Biochemist: The target is a gamma-butyrobetaine hydroxylase-like N-terminal domain-containing protein from Pseudomonadota: MLIPTDMSLHSKSRRFDITFDNGSSYSFSYEFLRVFSPSAEVQGHTPNEAKLQIGKQNVMIEGADAVGSYALRFRFSDGHDSGIYSWEYFDELGKNQNLLWDEYLRKIAASGFSRDPEDPATAAEIAREEQAKKAHQCHGHA

The starting design is a 77-residue minibinder: DLFARLDRLLPGSIPLPFAGMPNKWFGEVPRLGVNVKVTRLASGRYDVDVDGDRIDDATEDEVIALVRRHLREAAAR

In silico complex, binder last:
Amino acid sequence: MLIPTDMSLHSKSRRFDITFDNGSSYSFSYEFLRVFSPSAEVQGHTPNEAKLQIGKQNVMIEGADAVGSYALRFRFSDGHDSGIYSWEYFDELGKNQNLLWDEYLRKIAASGFSRDPEDPATAAEIAREEQAKKAHQCHGHA
Amino acid sequence: DLFARLDRLLPGSIPLPFAGMPNKWFGEVPRLGVNVKVTRLASGRYDVDVDGDRIDDATEDEVIALVRRHLREAAAR
């Protein structure tokens, strides 16, 4: 079982660093963590349900909460707070970071959207997604 | 209590929780990019690290002085 021994937020560079008791050490951009959030909103219930995350290049982490002794939950500046990152999930992300990022870049290049939230097509799609969420404001808010 | 003083000194900080370790205060001041890591020792003294600038076995006043110096330097940048 992995136990973190060090963690740092570096908000000027938008990077999160984590070191584990086995000596493994990883650095993730805030964007990477947001794009690969383990929440059902992002990952869905099956692999084919994963939602392409767009316009997340400048997202900030505004808070972090412990979940038991096994995970962190980040609060992101775009309101996303439903991802619970177990220590083992950070290790999985770290080991596969380059592969995951390359796959994401290919998907976003093919999508007509971008990582830049100011890109007009991307901004319009984010606005449509936000309106759809408001239409379903019942119990998923928080 | 030093951790209460740190909370007051760093009101915009983002704490990074460790699994039930009440002897640790880790946080970042996002606007300034200052990272503060404090561990309370059994002796009642502290290990402190501010952006890699470390004092082992520090008094409470030494911790506060180090943190304040880094805040001033970061604000001047």

How does it sit?

Structural biologist: Every structure and binding outcome here comes from computation rather than experiment. A binder loop lies across the target's strands: I14 rests on target L9, E62 and G63, L16 on M7, S8, L9 and F16, P17 on A64 through A66 and L72, F18 on P4 through M7, and A19 on S69. From the binder's first strand, E28 lies along target L9 through S11 and hydrogen-bonds to the side chain and backbone of S11. From its second, K37 forms a salt bridge with target D6 and a hydrogen bond with S8.

Biochemist: Taking that as the working design, is binding lower or higher after A19D/F26Y/E28N/L32V?

Structural biologist: Much lower, by prediction, and the mutant cannot be placed reliably. Asparagine may be too short to keep binder E28's hydrogen bonds to target S11, but any of the four substitutions could contribute.

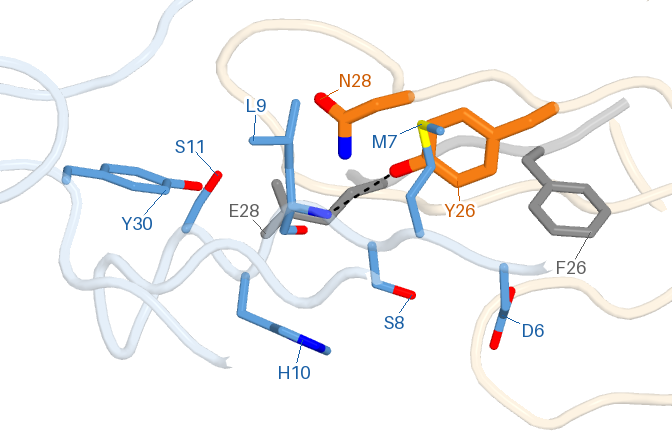
Binder E28N and F26Y beside target D6 through S11, with old side chains gray, new ones orange and target residues blue. In every panel, a dashed line is a polar contact in that particular model; the discussion ignores those that don't recur across predictions.

Biochemist: Evaluate the effect of N35E/K37E on affinity.

Structural biologist: Predicted affinity decreases. Binder position 35, previously at the fringe, gains a hydrogen bond to target H10, but E37 puts a negative charge beside target D6 where the salt bridge was. Repulsion plausibly outweighs the gain, although the binder also shifts and its loop contacts change.

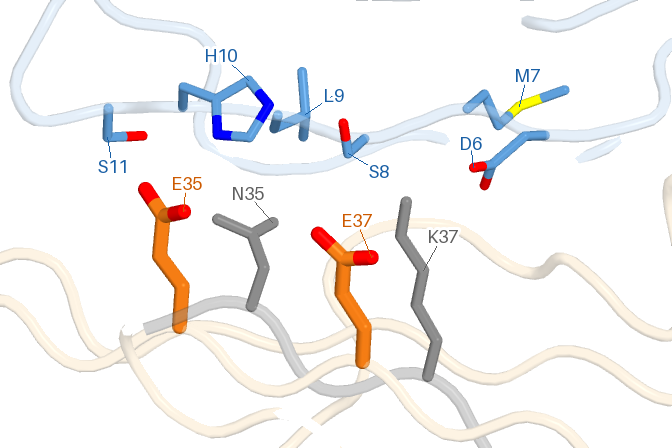
Binder K37E and N35E near target D6, S8 and H10.

Biochemist: Were the binder to carry I14R/F18Y/A19L/N35S, how would it fare?

Structural biologist: Likely far worse than the working design, with no trustworthy arrangement on the target. Arginine brings charge to where binder I14 meets the nonpolar target L9, which may be costly, but its effect is not separated from the others.

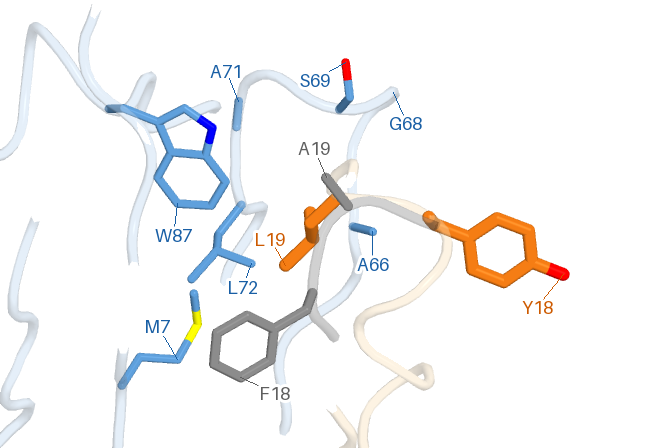
Binder A19L and F18Y near target M7, S69, L72 and W87.

Biochemist: True or false: N35D would cost the binder some binding.

Structural biologist: True, a great deal is predicted to be lost, and the docking becomes uncertain. Binder N35 only grazes target S8 through H10, so its contacts don't explain this. Charge alone seems insufficient too, since the mutant containing N35E suffers less.

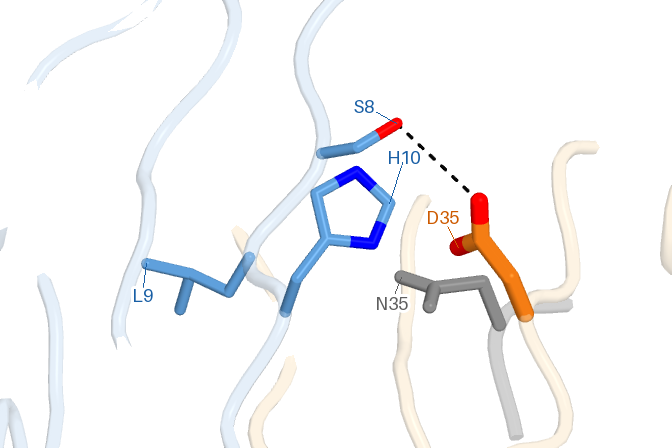
Binder N35D beside target S8, L9 and H10.

Biochemist: After K37R, does it bind more or less avidly?

Structural biologist: Less avidly, the prediction suggests. Arginine keeps the salt bridge to target D6 and the hydrogen bond to S8. Elsewhere, binder M21 and K24 gain contacts around target T5, while binder I14 loses target G63 and binder P17 loses target D65 and A66. Accommodating the larger side chain may unsettle the loop.

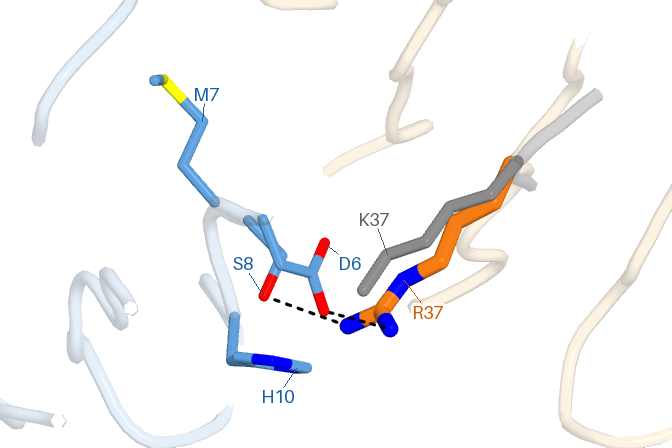
Binder K37R beside target D6 and S8.

Biochemist: Would ordering I14W give me a better binder than I have now?

Structural biologist: No, expect a far worse one, without a convincing bound position. Isoleucine fits against target L9, E62 and G63, and I infer that this spot has too little room for tryptophan's double ring.

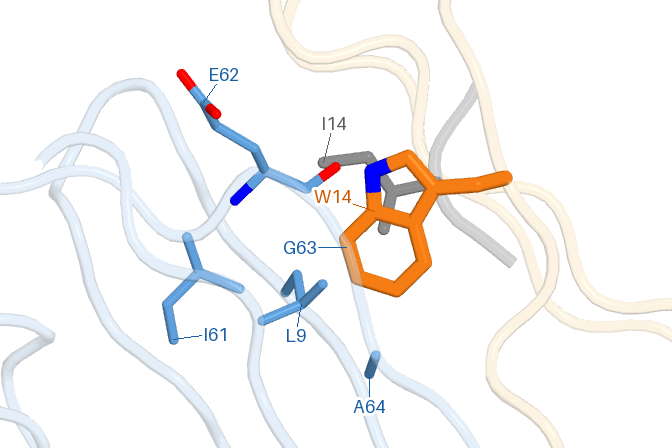
Binder I14W beside target L9 and I61 through A64.

Biochemist: Is binding lower or higher after A19L/E28A/N35G/K37I?

Structural biologist: Predicted binding is far lower, and no dependable complex emerges. Alanine and isoleucine cannot reproduce the polar bonds from binder E28 and K37 to target S11, S8 and D6. Glycine may also loosen the binder's second strand, so there are several suspects.

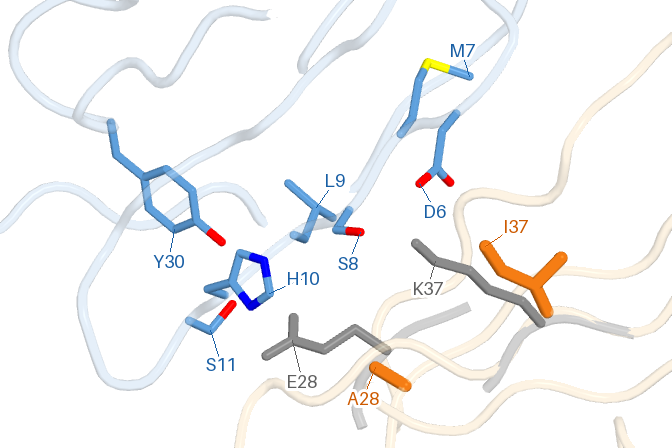
Binder E28A and K37I, overlaid on the working design's pose, near target D6, S8 and S11.

Biochemist: What does E28I/P30T do to affinity?

Structural biologist: Computed affinity falls sharply, leaving the placement unresolved. Binder P30 only brushes target S11 and K12, whereas E28 makes hydrogen bonds that isoleucine's side chain cannot. That suggests a cause, though replacing proline could also alter its loop.

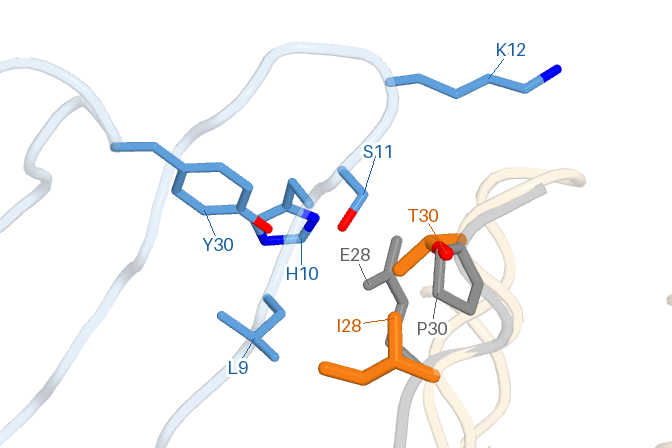
Binder E28I and P30T, overlaid on the working design's pose, near target L9 through K12.

Biochemist: How would a binder carrying V67I fare against the working design?

Structural biologist: Likely far better, by prediction, so this becomes the working design. Position 67 is in the binder's second helix and has no lasting target contact before or after, so contacts don't explain the gain. The extra methyl group might improve the binder's internal packing.

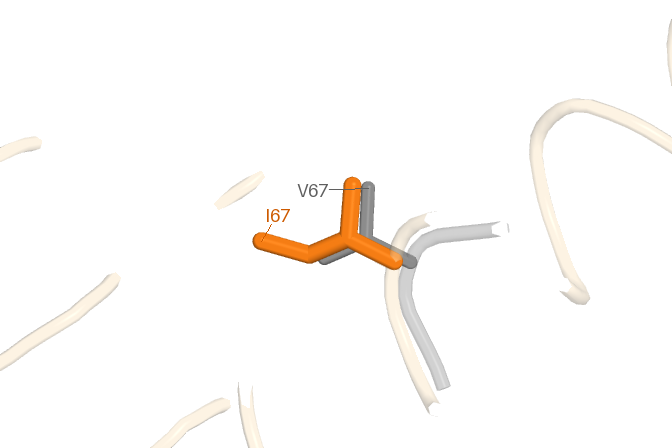
Binder V67I, with no target residue close enough to draw.

Biochemist: True or false: S13A/P17N/F18S/G20A would cost some binding.

Structural biologist: False; it gains predicted binding, and all four substitutions join V67I in the working design. In the binder's loop, A13 stays clear of the target, and N17 gives up proline's packing to skim target A66. Binder S18 leaves target P4 through M7 for the helix residue W87, which binder A20 now also reaches. Binder M21 settles against target P4 and M7, and binder F26 against M7. Removing the bulky phenylalanine may let the loop repack, but no single substitution can take the credit.

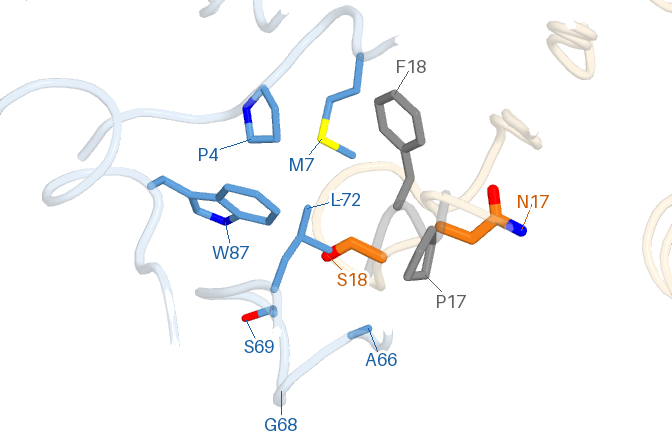
Binder F18S and P17N near target P4, M7, A66 and W87.

Biochemist: After L16M, does it bind more or less avidly?

Structural biologist: Apparently neither; modelled binding looks essentially unchanged. Methionine covers the same target residues as leucine, M7, S8, L9 and F16, so this patch seems to accept either medium-sized nonpolar side chain. The working design keeps leucine.

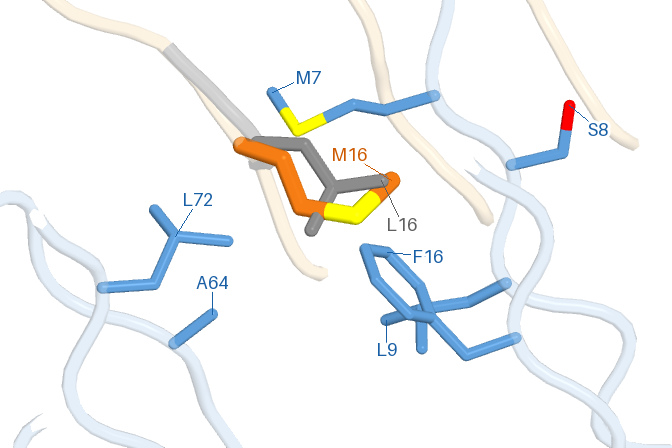
Binder L16M beside target M7, S8, L9 and F16.

Biochemist: Would ordering S18M/F26V/E28H/G33A get me a better binder?

Structural biologist: No, a much worse one is predicted. Binder M18 loses target W87, and the smaller V26 hardly reaches target M7. Binder H28 hydrogen-bonds to target S11 and the L9 backbone, but misses the S11 backbone, and binder L16 comes off target F16. New contacts, including a salt bridge from binder K24 to target D6, apparently don't compensate.

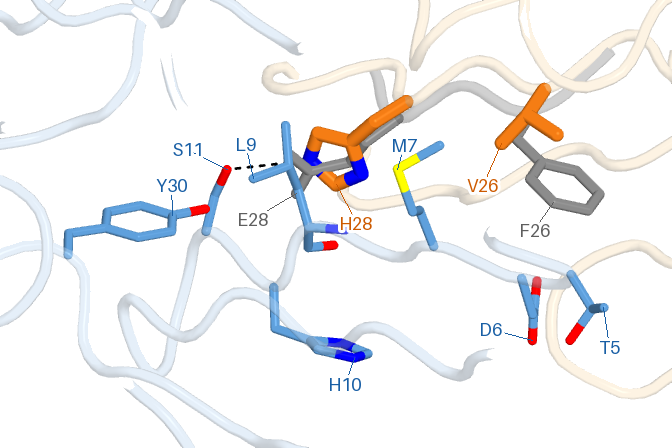
Binder E28H and F26V near target M7, L9 and S11.

Biochemist: Is binding lower or higher with A19S/A20P/M21N/K37E?

Structural biologist: Far lower in the prediction, with no reliable binding geometry. M21N makes a nonpolar contact with target P4 and M7 polar, proline constrains the loop near target W87, and K37E reverses the charge facing target D6. Each could hurt.

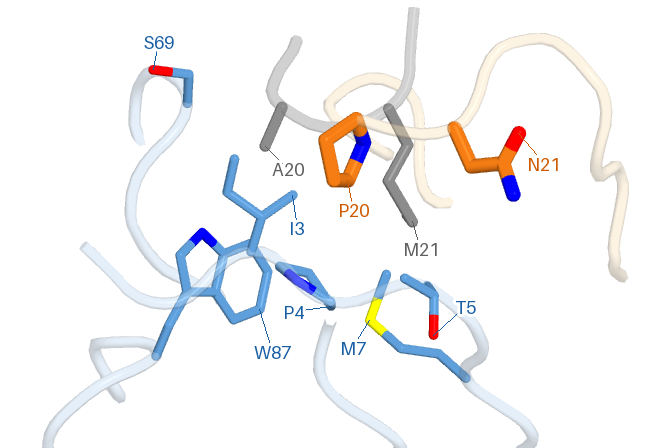
Binder A20P and M21N near target P4, M7 and W87.

Biochemist: Evaluate the effect of S18F/A20P/N35Q/S43N on affinity.

Structural biologist: Predicted affinity decreases greatly, despite several new contacts. Binder F18 trades target W87 for M7, A64, A66 and L72, binder P20 keeps W87 and adds target P4, and binder Q35 hydrogen-bonds to the target L9 backbone. Position 43 stays off the interface. Meanwhile, binder L16 loses its packing against target F16, as does binder K37 against target D6. Added bulk may compromise the existing fit.

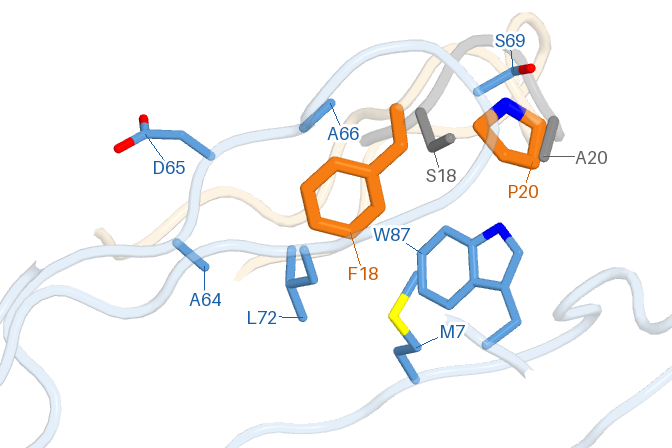
Binder S18F and A20P near target M7, A64, L72 and W87.

Biochemist: Were it to carry E28D/R31F/L32G/K37M, how would it compare?

Structural biologist: Likely far worse than the working design, and its modelled position is doubtful. Binder R31 and L32 merely skirt target K12. More suggestively, methionine cannot form a salt bridge with target D6, and aspartate keeps glutamate's charge but may fall short of target S11.

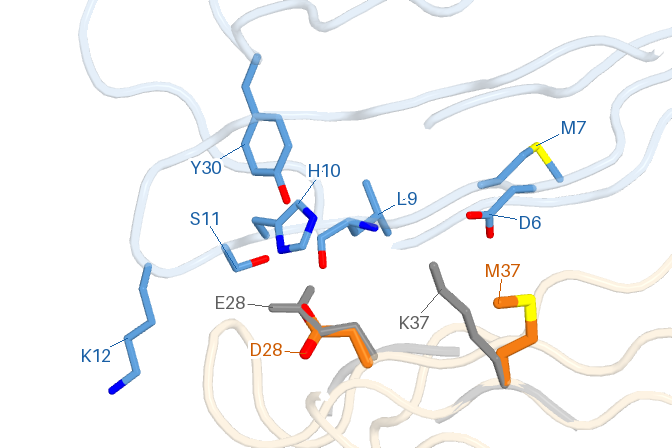
Binder E28D and K37M, overlaid on the working design's pose, near target D6, S11 and K12.

Biochemist: True or false: L16R/N17T/A19L/K37A would cost some binding.

Structural biologist: True, the computed loss is large, and no clear docking remains. Arginine would push a charge into the greasy patch at target M7, L9 and F16, while K37A removes the partner of target D6. Both are plausible causes, though neither is isolated.

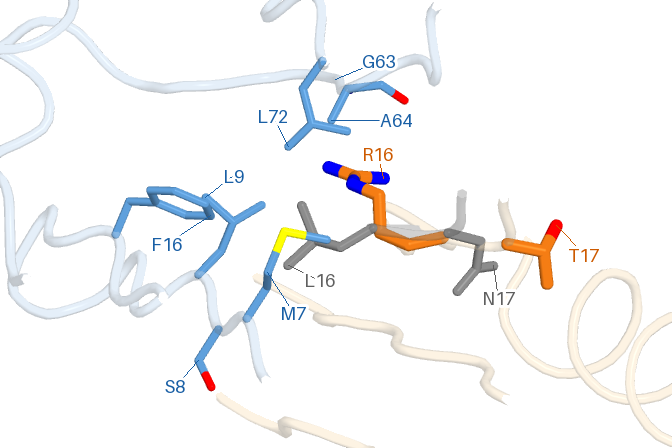
Binder L16R and N17T, overlaid on the working design's pose, near target M7, L9 and F16.

Biochemist: Does it bind more or less avidly after L16V/A20Y/M21V/F26Y?

Structural biologist: Much less avidly, it seems from the prediction, which cannot seat it with confidence. Valines at binder positions 16 and 21 may be too short to cover the surface around target M7, and tyrosine at 20 may crowd target W87.

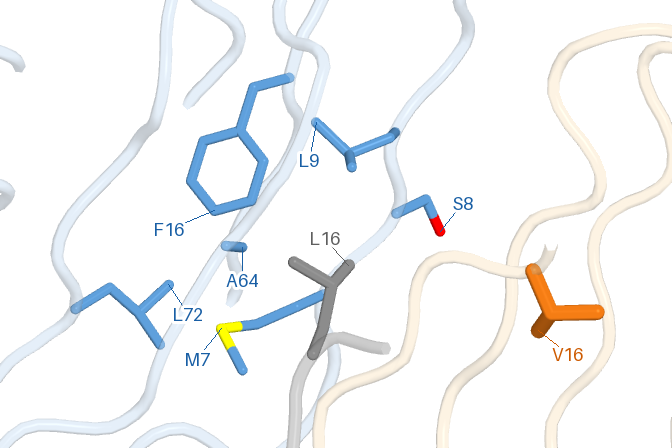
Binder L16V, overlaid on the working design's pose, near target M7, L9 and F16.

Biochemist: Would ordering I14N/S18L/E28Q/G33D give me a better binder?

Structural biologist: No, it is expected to be far worse, with no credible fit. Asparagine removes the nonpolar side chain that binder position 14 lays against target L9 and E62 through A64, and glutamine changes the hydrogen bonding offered to target S11. The other two substitutions may matter as well.

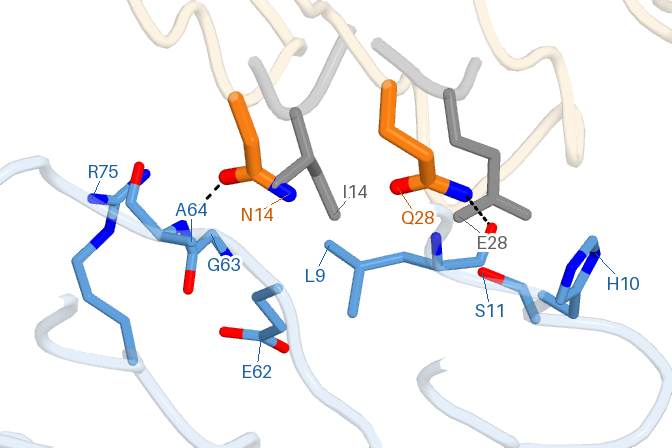
Binder I14N and E28Q near target L9, S11 and E62 through A64.

Biochemist: Is binding lower or higher after L6I/G12E?

Structural biologist: Higher, as predicted, and both substitutions enter the working design. Neither binder position 6, in the first helix, nor 12, in a loop, holds a steady target contact before or after. Any benefit is presumably indirect, and the contacts don't explain it.

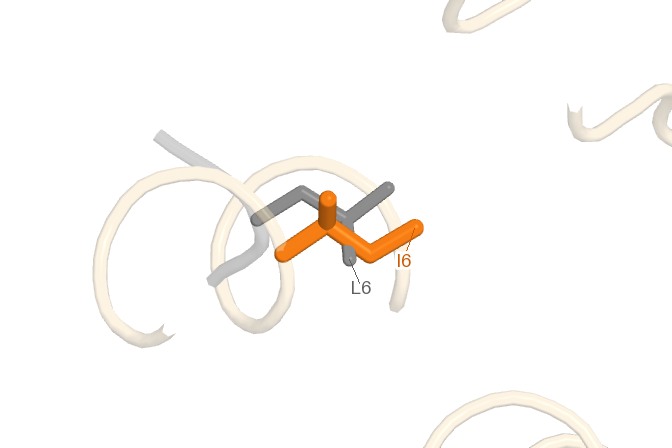
Binder L6I, with no target residue close enough to draw.

Biochemist: Which design comes out best overall?

Structural biologist: The one carrying L6I/G12E/S13A/P17N/F18S/G20A/V67I, which has a confidently modelled interface and is predicted to bind far better than the start: DLFARIDRLLPEAIPLNSAAMPNKWFGEVPRLGVNVKVTRLASGRYDVDVDGDRIDDATEDEVIALIRRHLREAAAR

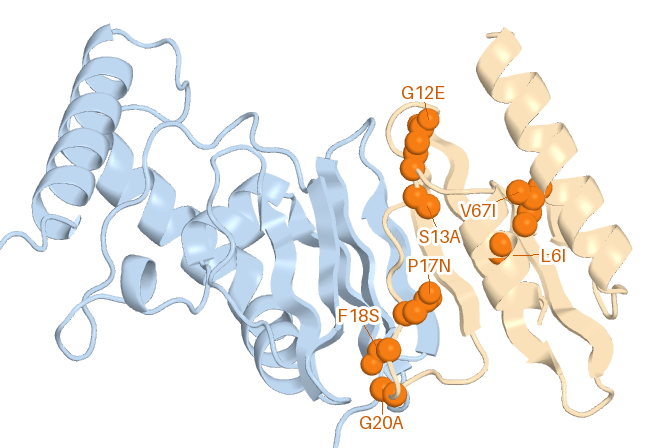
The whole final complex, with the target pale blue, the binder pale orange and side chains that differ from the start as orange spheres.

Biochemist: So what does this target want from a binder?

Structural biologist: The predictions favor medium-sized nonpolar side chains over its strands: isoleucine at binder position 14 against target L9, and leucine or methionine at 16 against target M7, L9 and F16. Binder M21 and F26 extend that cover around target M7. Small residues at binder positions 18 through 20 appear to suit target W87 and S69, though that evidence comes from combined substitutions.

Alongside that packing, they favor glutamate at binder position 28 for target S11, and lysine at 37 for target D6 and S8, where even arginine does worse. Every mutant replacing E28 fares far worse, although always with other changes present. Asparagine suits position 35, and in the final design it hydrogen-bonds to the target L9 backbone.

The predictions argue against tryptophan at binder position 14 and aspartate at 35 and, less directly, against charge on the nonpolar patch, an acid facing target D6, or bulk at binder positions 18 through 20. New contacts may not repay the loss of established ones, while a conservative change away from the interface, such as V67I, can bring a large predicted gain.